# Mutating a nanobody against a TfoX C-terminal domain

Let's begin with the surface our nanobody covers: a mostly helical patch where leucines lie among charged side chains. It belongs to a TfoX C-terminal domain-containing protein from Betaproteobacteria.

Target: MPTPHDLPGLGPKSMDMLAAAGIHGRADLEALGSVRAYLRVKAAGQNASLNLLWAMEGALTGQDWRKVARAERTRLLLELDAAQEAMRP

Starting nanobody: EVQLVESGGGVVQPGGSLRLSCAASGFTMGDYLTYWYRQAAGIERELIAAIDPDGEITYVDSVKGRFTISRDNSENTMYLQMNSLRAEDTGLYYCATIQERGGDIIISYWGQGTLVTVSS

A model of the two together, with the target as the first chain:
Amino acid sequence: MPTPHDLPGLGPKSMDMLAAAGIHGRADLEALGSVRAYLRVKAAGQNASLNLLWAMEGALTGQDWRKVARAERTRLLLELDAAQEAMRP
Amino acid sequence: EVQLVESGGGVVQPGGSLRLSCAASGFTMGDYLTYWYRQAAGIERELIAAIDPDGEITYVDSVKGRFTISRDNSENTMYLQMNSLRAEDTGLYYCATIQERGGDIIISYWGQGTLVTVSS
């Protein structure tokens, strides 16, 4: 059984934020994807910056979060906007 | 306050052209990612095109070669030139931006949309 913390680049504070949102390891994060996980963390009242979004995507794809922030920024921001808009009343 | 106002929609025959405009106020458009979405009835919103502060452009495959996004920073306005229009291009077209404020605040702004109808 894989460990719940097999997510390189995510430290204890990040894992605590994920846990507060009901995300308890790689399998949960893979099922949601980085964008929906980020929104769930924010909805759980956590003060998560975009660095958490970059770090989660990096952990899932095997990339350094700084490369994600540079190379995947536009894609992830567009996905984030689409997901936030779908949640509006 | 941040506002986005779309214009230029209308009724056009298949194969025709339209040019949409997105006039921005309350922020400098060239400093942020800005983009066009469209929404047809009963369908999820579809990204069409985006332009970032560096001028890098993204298109969805279905419009590539037919649509051109551009930005005029002196007029604080983004454009979408739509050529070779098809019935499936019918929908409500929005411009949008997503902005970072103070580290952990992410705010999305959308206009009211402009309707494009492609019909015989």
């Amino acid at each position: 059984m894989p460990t719940p913390h097999d997510l390189p680049g995510l430290g204890p504070k990040s894992m605590d934020m994920l846990a507060a949102a009901g995300i308890h390891g790689r399998a949960d994060l893979e099922a949601l994807g980085s964008v929906r996980a980020y929104l769930r963390v924010k909805a759980a009242g956590q003060n998560a910056s975009l660095n958490l979004l970059w770090a989660m995507e990096g952990a899932l794809t095997g990339q350094d979060w700084r490369k994600v922030a540079r190379a995947e920024r536009t894609r992830l921001l567009l996905e984030l906007d689409a997901a936030q808009e779908a949640m509006r009343p | 306050e941040v506002q986005l106002v779309e214009s230029g929609g209308g009724v056009v025959q298949p194969g025709g052209s339209l040019r949409l405009s997105c006039a921005a106020s309350g922020f400098t458009m060239g400093d942020y990612l800005t983009y066009w979405y469209r929404q047809a009835a009963g369908i999820e919103r579809e990204l069409i095109a985006a332009i970032d502060p560096d001028g890098e452009i993204t298109y969805v495959d279905s419009v590539k070669g037919r649509f051109t996004i551009s930005r005029d920073n002196s007029e604080n306005t983004m454009y979408l030139q739509m050529n070779s229009l098809r019935a499936e291009d019918t929908g409500l077209y929005y411009c949008a931006t997503i902005q970072e404020r103070g580290g952990d605040i992410i705010i999305s702004y959308w206009g009211q949309g402009t309707l494009v109808t492609v019909s015989s």

Every structure and binding effect I describe is predicted by computation, not measured. Numbering runs sequentially along each chain, without an antibody scheme.

Initially, the binder's Leu33, Tyr35, Leu47, Ile98 and Ile106 cover the target's Leu50, Leu77, Leu78 and Leu80, while binder Glu100 pairs with target Arg73. We compare each variant with the baseline, the best design so far. Mutations are always in the binder.

## Isoleucine 106 to asparagine, serine 108 to glutamate

In CDR3, Ile106 rests against target Leu50 and Leu80, and Ser108 hydrogen-bonds to target Asp81. The variant comes out far behind in the prediction, with no reliable placement. Both mutations could hurt: one puts a polar group among leucines, the other an acid beside an acid.

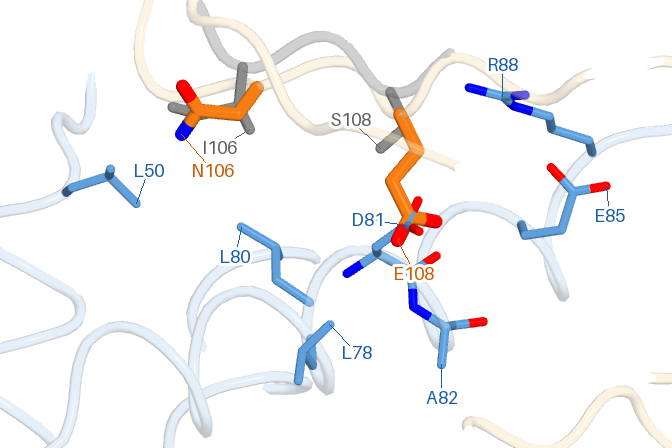
Isoleucine 106 to asparagine and serine 108 to glutamate, overlaid on the baseline pose near target Leu50, Leu80 and Asp81, with old side chains gray, new ones orange and target residues blue. Dashes in these pictures mark polar contacts in a single prediction; some don't hold up in repeat predictions, and the text doesn't count them.

## Glycine 103 to arginine

Gly103, also in CDR3, grazes target Ser49 and Leu50. Predicted affinity is much lower, and the binder's position becomes uncertain. Such light contacts don't explain the loss.

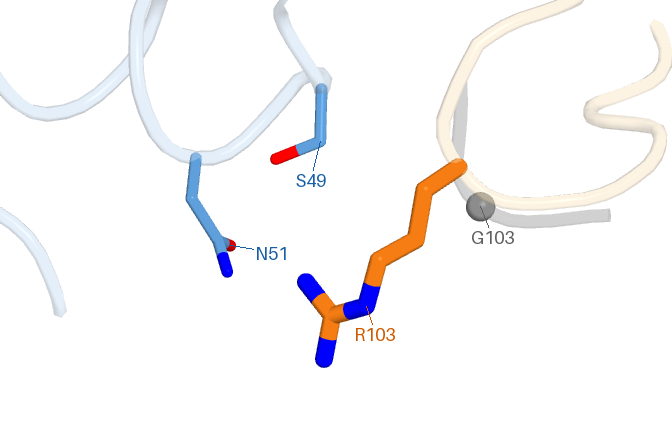
Glycine 103 to arginine, near target Ser49 and Asn51.

## Aspartate 104 to glycine, isoleucine 106 to aspartate

Asp104 makes a backbone hydrogen bond with target Lys42, while Ile106 covers target Leu50 and Leu80. The predicted effect is strongly negative, leaving no dependable pose. I suspect the charge placed against leucines, though it isn't tested alone.

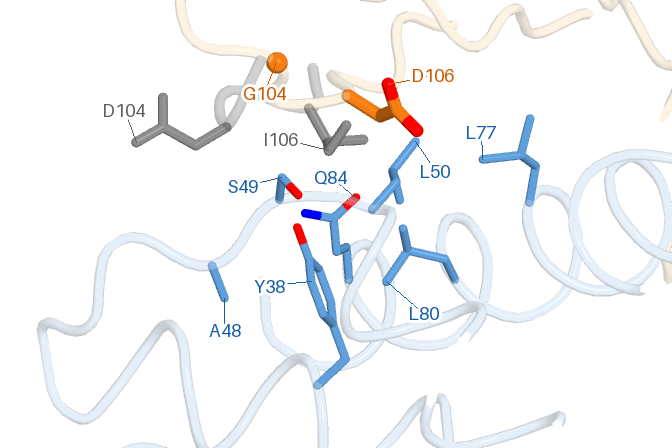
Aspartate 104 to glycine and isoleucine 106 to aspartate, overlaid on the baseline pose near target Tyr38, Leu50 and Leu80.

## Leucine 33 to threonine, aspartate 104 to glutamate

In CDR1, Leu33 meets target Thr74, Leu77 and Leu78; Asp104 bonds to target Lys42. This pair is computed to be very unfavorable. No convincing complex emerges, perhaps because the smaller, more polar threonine covers leucines poorly.

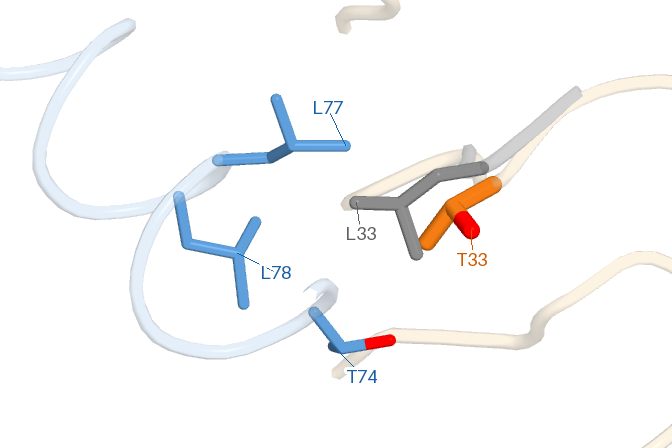
Leucine 33 to threonine, overlaid on the baseline pose near target Thr74, Leu77 and Leu78.

## Alanine 50 to leucine

The binder's Ala50, in CDR2, just reaches target Leu78. Predicted affinity falls sharply, and the pose is unresolved. There may be no room for a larger side chain.

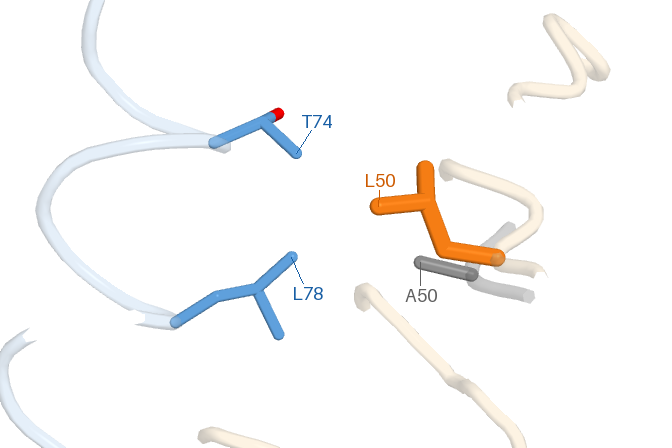
Alanine 50 to leucine, near target Thr74 and Leu78.

## Proline 53 to asparagine, aspartate 104 to glycine

Pro53 has no consistent partner, and Asp104 has its backbone bond to target Lys42. The variant comes out ahead in the prediction and becomes our baseline.

Asn53 brushes target Arg73. Gly104 makes a backbone hydrogen bond with target Tyr38, and Gly103 takes over the Lys42 bond. Binder Ile98 gains target Leu78, Ile106 trades target Leu50 for Asp81, and Arg45 leaves target Glu85. Glycine's flexibility may let CDR3 resettle, but either mutation could be responsible.

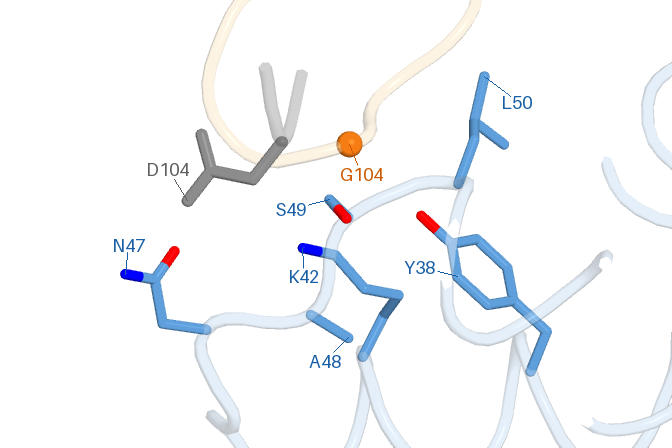
Aspartate 104 to glycine, near target Tyr38 and Lys42.

## Alanine 50 to valine, glycine 104 to leucine

Binder Ala50 now skims target Thr74, and Gly104 bonds to target Tyr38. The predicted effect is heavily negative, with no trustworthy pose. Added bulk could crowd position 50, disturb the loop at 104, or both.

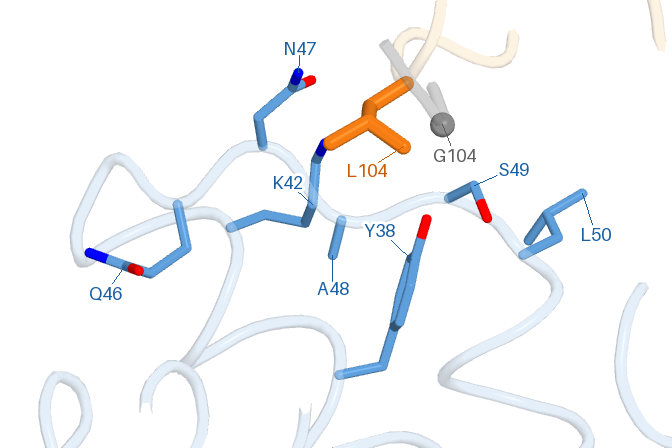
Glycine 104 to leucine, overlaid on the baseline pose near target Tyr38 and Lys42.

## Isoleucine 106 to valine

Ile106 lies against target Leu80, Asp81 and Gln84, with a backbone hydrogen bond to the last. Predicted affinity is lower. Valine keeps that bond and touches target Leu50 and Leu80, while binder Arg45 pairs with target Asp81. One carbon smaller, valine probably fills the space less well.

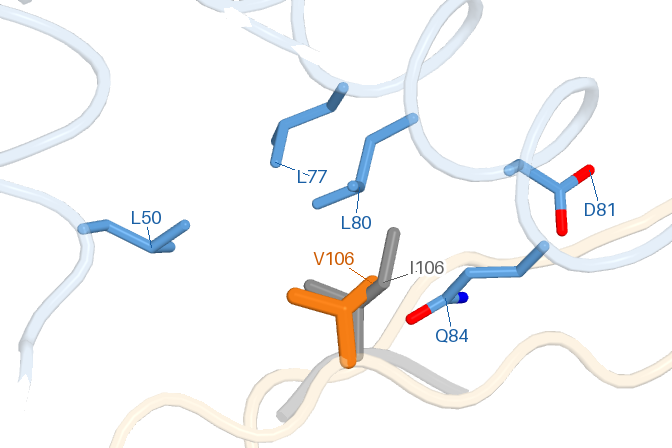
Isoleucine 106 to valine, near target Leu50, Leu80 and Gln84.

## Leucine 33 to isoleucine

Leu33 still covers target Thr74, Leu77 and Leu78. The prediction is essentially unchanged, so leucine stays. Isoleucine loses target Leu78, while binder Ser108 gains a hydrogen bond to target Glu85. A similarly sized hydrophobic residue apparently serves about as well.

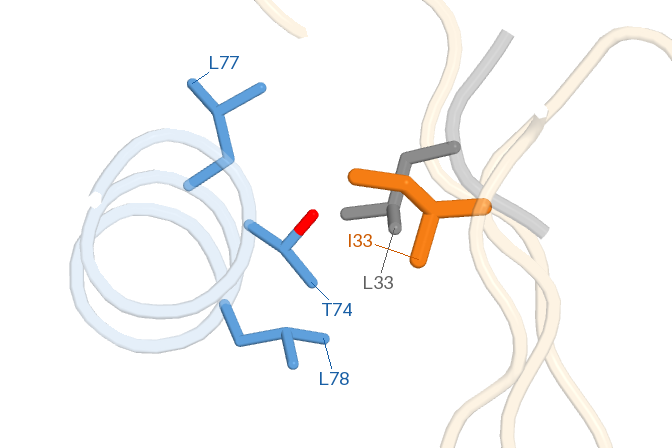
Leucine 33 to isoleucine, near target Thr74, Leu77 and Leu78.

## Tyrosine 35 to leucine, isoleucine 98 to arginine

Tyr35 leans on target Leu78, and Ile98 on target Leu77, Leu78 and Asp81. The variant lands far behind in the prediction, without a settled pose. Burying arginine among leucines plausibly costs more than the nearby acid repays.

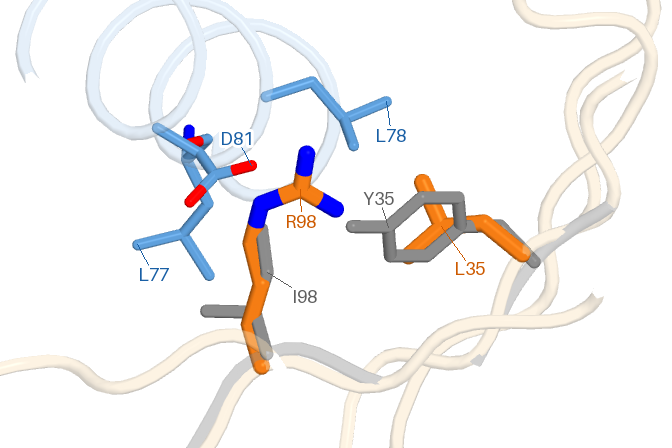
Tyrosine 35 to leucine and isoleucine 98 to arginine, overlaid on the baseline pose near target Leu77, Leu78 and Asp81.

## Tyrosine 35 to leucine, glycine 103 to tryptophan

Tyr35 touches target Leu78, and Gly103 holds the backbone bond to target Lys42. This combination is computed to be unfavorable. Both contacts survive and tryptophan reaches target Asn47, but binder Leu33 loses target Leu78. Thinner packing there may contribute.

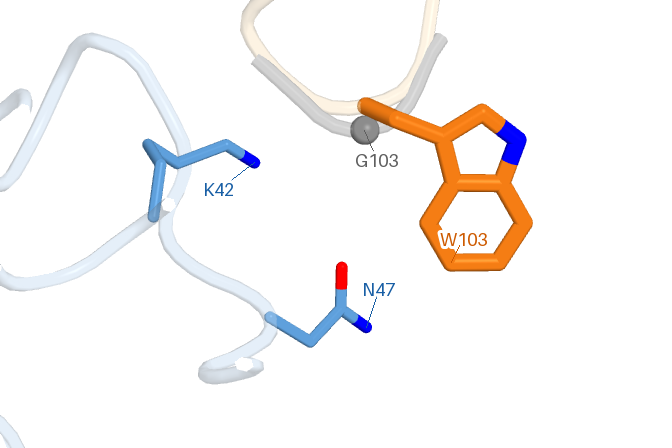
Glycine 103 to tryptophan, near target Lys42 and Asn47.

## Glutamate 56 to isoleucine, glycine 103 to aspartate

Glu56, in CDR2, makes no lasting contact; Gly103 bonds to target Lys42. The predicted effect is positive, and we carry both forward. Ile56 grazes target Arg70, and Asp103 preserves the backbone bond. A negative charge near lysine may help, though no salt bridge appears and the mutations aren't separated.

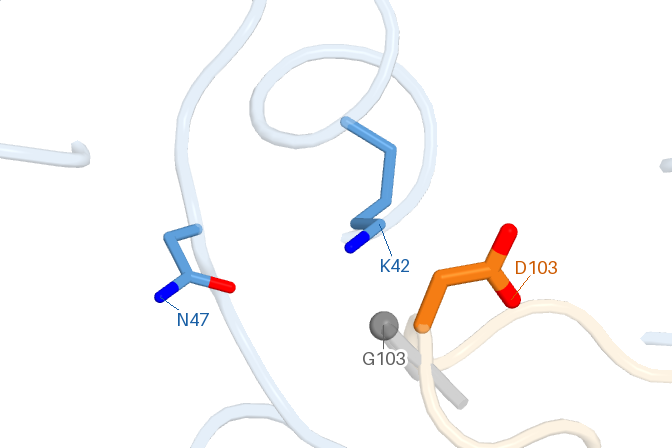
Glycine 103 to aspartate, near target Lys42 and Asn47.

## Aspartate 52 to threonine, serine 108 to lysine

Here Asp52 forms a salt bridge with target Arg73, and Ser108 hydrogen-bonds to target Asp81. Predicted affinity is far lower, and the binder cannot be placed reliably. Lysine might seem suited to the target's acids, but perhaps cannot make up for the lost bridge.

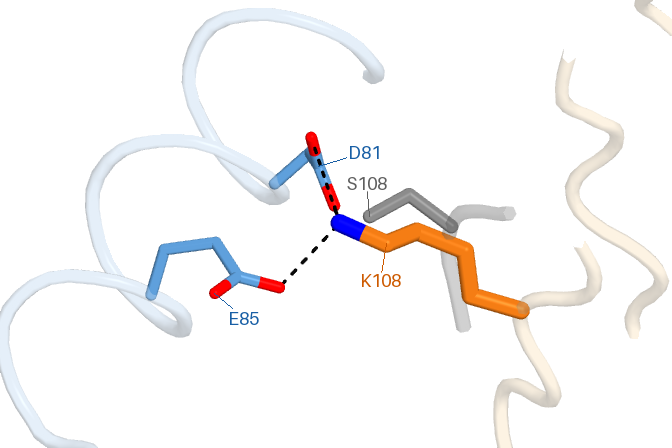
Serine 108 to lysine, near target Asp81 and Glu85.

## Isoleucine 105 to tryptophan

Ile105 makes only glancing contact with target Lys42. The mutation is computed to be favorable and joins the baseline. Tryptophan presses against target Lys42 and Gln84, and binder Arg45 gains a salt bridge with target Glu85. The broad ring likely covers surface that isoleucine cannot reach.

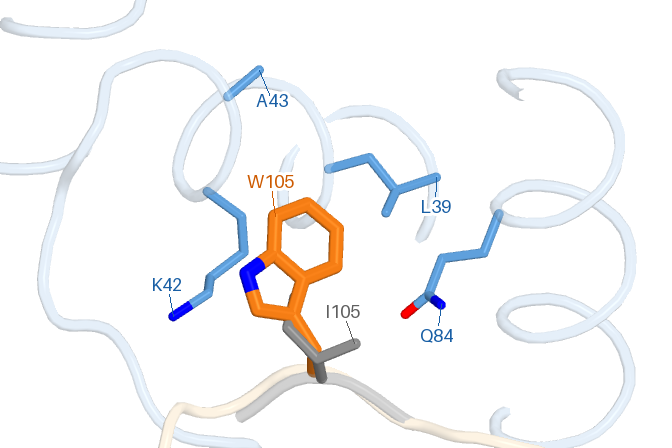
Isoleucine 105 to tryptophan, near target Leu39, Lys42 and Gln84.

## Aspartate 52 to glycine, isoleucine 106 to tyrosine

Asp52 now only brushes target Arg70, Arg73 and Thr74. Ile106 contacts target Leu80 and Asp81 and bonds to Gln84. In the prediction this variant falls far behind, with no clear pose. Tyrosine may be too large, or glycine may loosen CDR2.

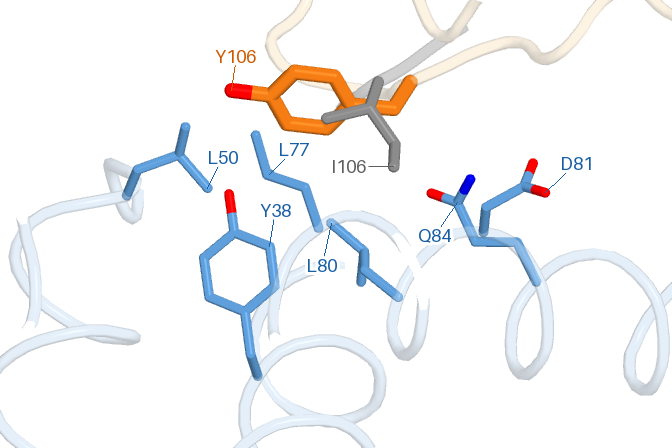
Isoleucine 106 to tyrosine, near target Leu50, Leu80 and Gln84.

## Aspartate 52 to threonine, serine 108 to arginine

Asp52 sits lightly by target Arg70, Arg73 and Thr74, and Ser108 bonds to target Asp81. Predicted affinity is higher, so both mutations stay.

Arg108 forms salt bridges with target Asp81 and Glu85, and Thr52 settles against target Arg73. Binder Asp54 gains target Arg70 and Ile106 regains target Leu50, though Leu33 loses target Leu78. Why does the lysine pairing fare differently? Arginine's broad charged group may span two acids better. But the baseline has also changed: Trp105 is present, and Asp52 has no salt bridge left to lose.

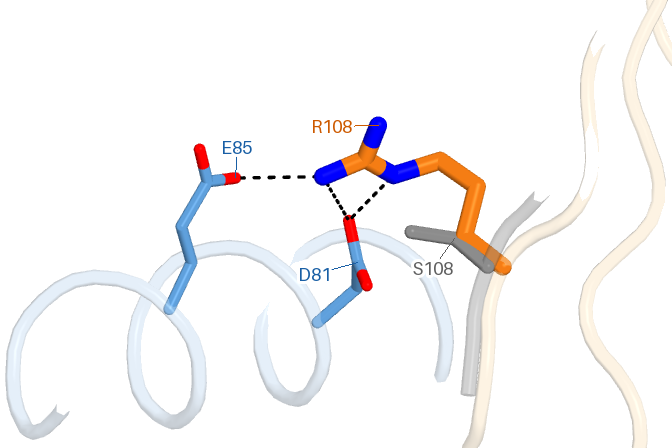
Serine 108 to arginine, near target Asp81 and Glu85.

## Asparagine 53 to aspartate, arginine 108 to histidine

Asn53 skims target Arg73, while Arg108 bridges target Asp81 and Glu85. The pair is computed to be strongly unfavorable. Asp53 gains a salt bridge with target Arg73, but histidine keeps only packing and a hydrogen bond with Asp81, and binder Ile106 loses target Leu50. Losing two bridges probably outweighs gaining one.

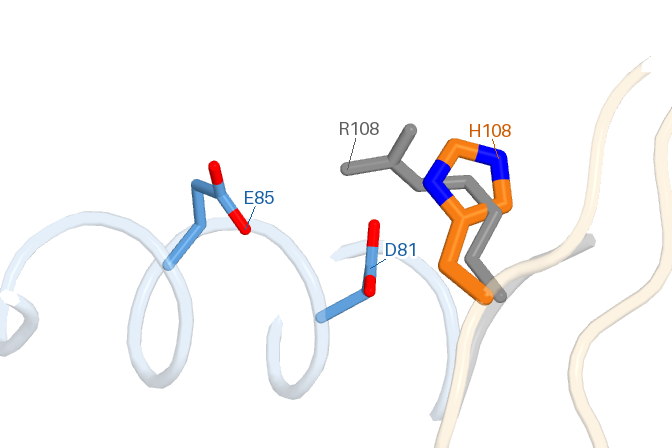
Arginine 108 to histidine, near target Asp81 and Glu85.

## Threonine 58 to glycine, isoleucine 106 to valine

Thr58 just reaches target Thr74, and Ile106 covers target Leu50, Leu80 and Asp81. The predicted effect is large and negative. Gly58 has no steady partner, and valine loses target Leu50. Binder Thr52, Asp54 and Arg108 lose their respective contacts with target Arg73, Arg70 and Glu85, suggesting a wider loosening.

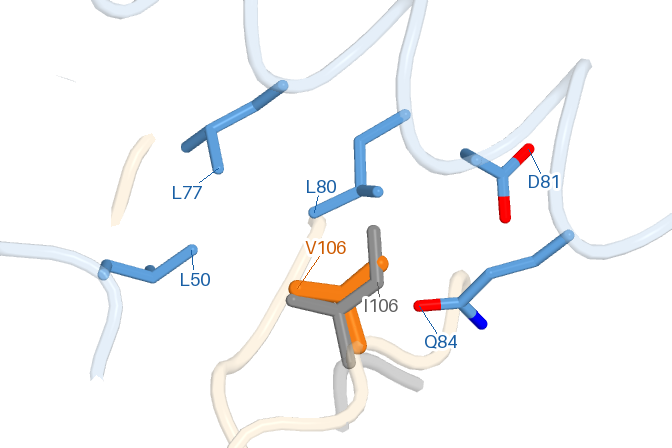
Isoleucine 106 to valine, near target Leu50, Leu80 and Asp81.

## The mutations together

The best design is the variant that introduces Thr52 and Arg108, on top of Asn53, Ile56, Asp103, Gly104 and Trp105. It comes out far ahead of the start in the prediction, with a confidently modelled interface.

Final nanobody: EVQLVESGGGVVQPGGSLRLSCAASGFTMGDYLTYWYRQAAGIERELIAAITNDGIITYVDSVKGRFTISRDNSENTMYLQMNSLRAEDTGLYYCATIQERGDGWIIRYWGQGTLVTVSS

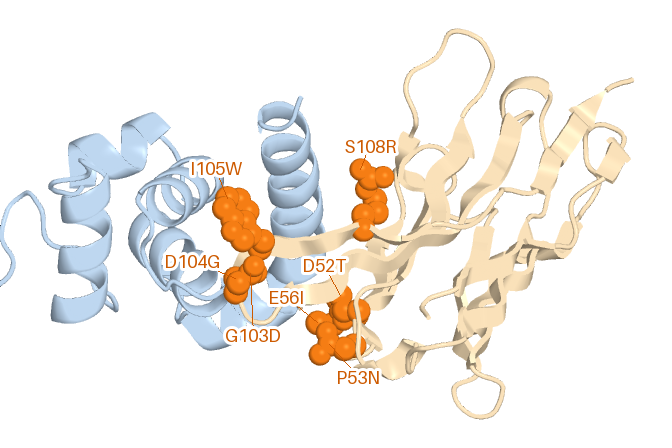
The final complex, with the target pale blue, the binder pale orange and side chains that differ from the start as orange spheres.

So what does this target want? The predictions favor hydrophobic cover for its leucines, supplied by binder Leu33, Tyr35, Leu47, Ile98 and Ile106. Position 33 accepts isoleucine, whereas 106 suffers even with valine.

Around that core, they favor tryptophan at 105 against target Leu39, Lys42 and Gln84. With less certainty, since these mutations arrive in pairs, they favor arginine at 108 facing target Asp81 and Glu85, and aspartate at 103 and glycine at 104 making backbone bonds with target Lys42 and Tyr38. In CDR2, Thr52, Asp54 and Ile56 lie against target Arg70 and Arg73.

The predictions argue against bulk at binder position 50 and arginine at 103. The paired variants also caution against charge at 98, polar or oversized side chains at 106, and glutamate, lysine or histidine at 108.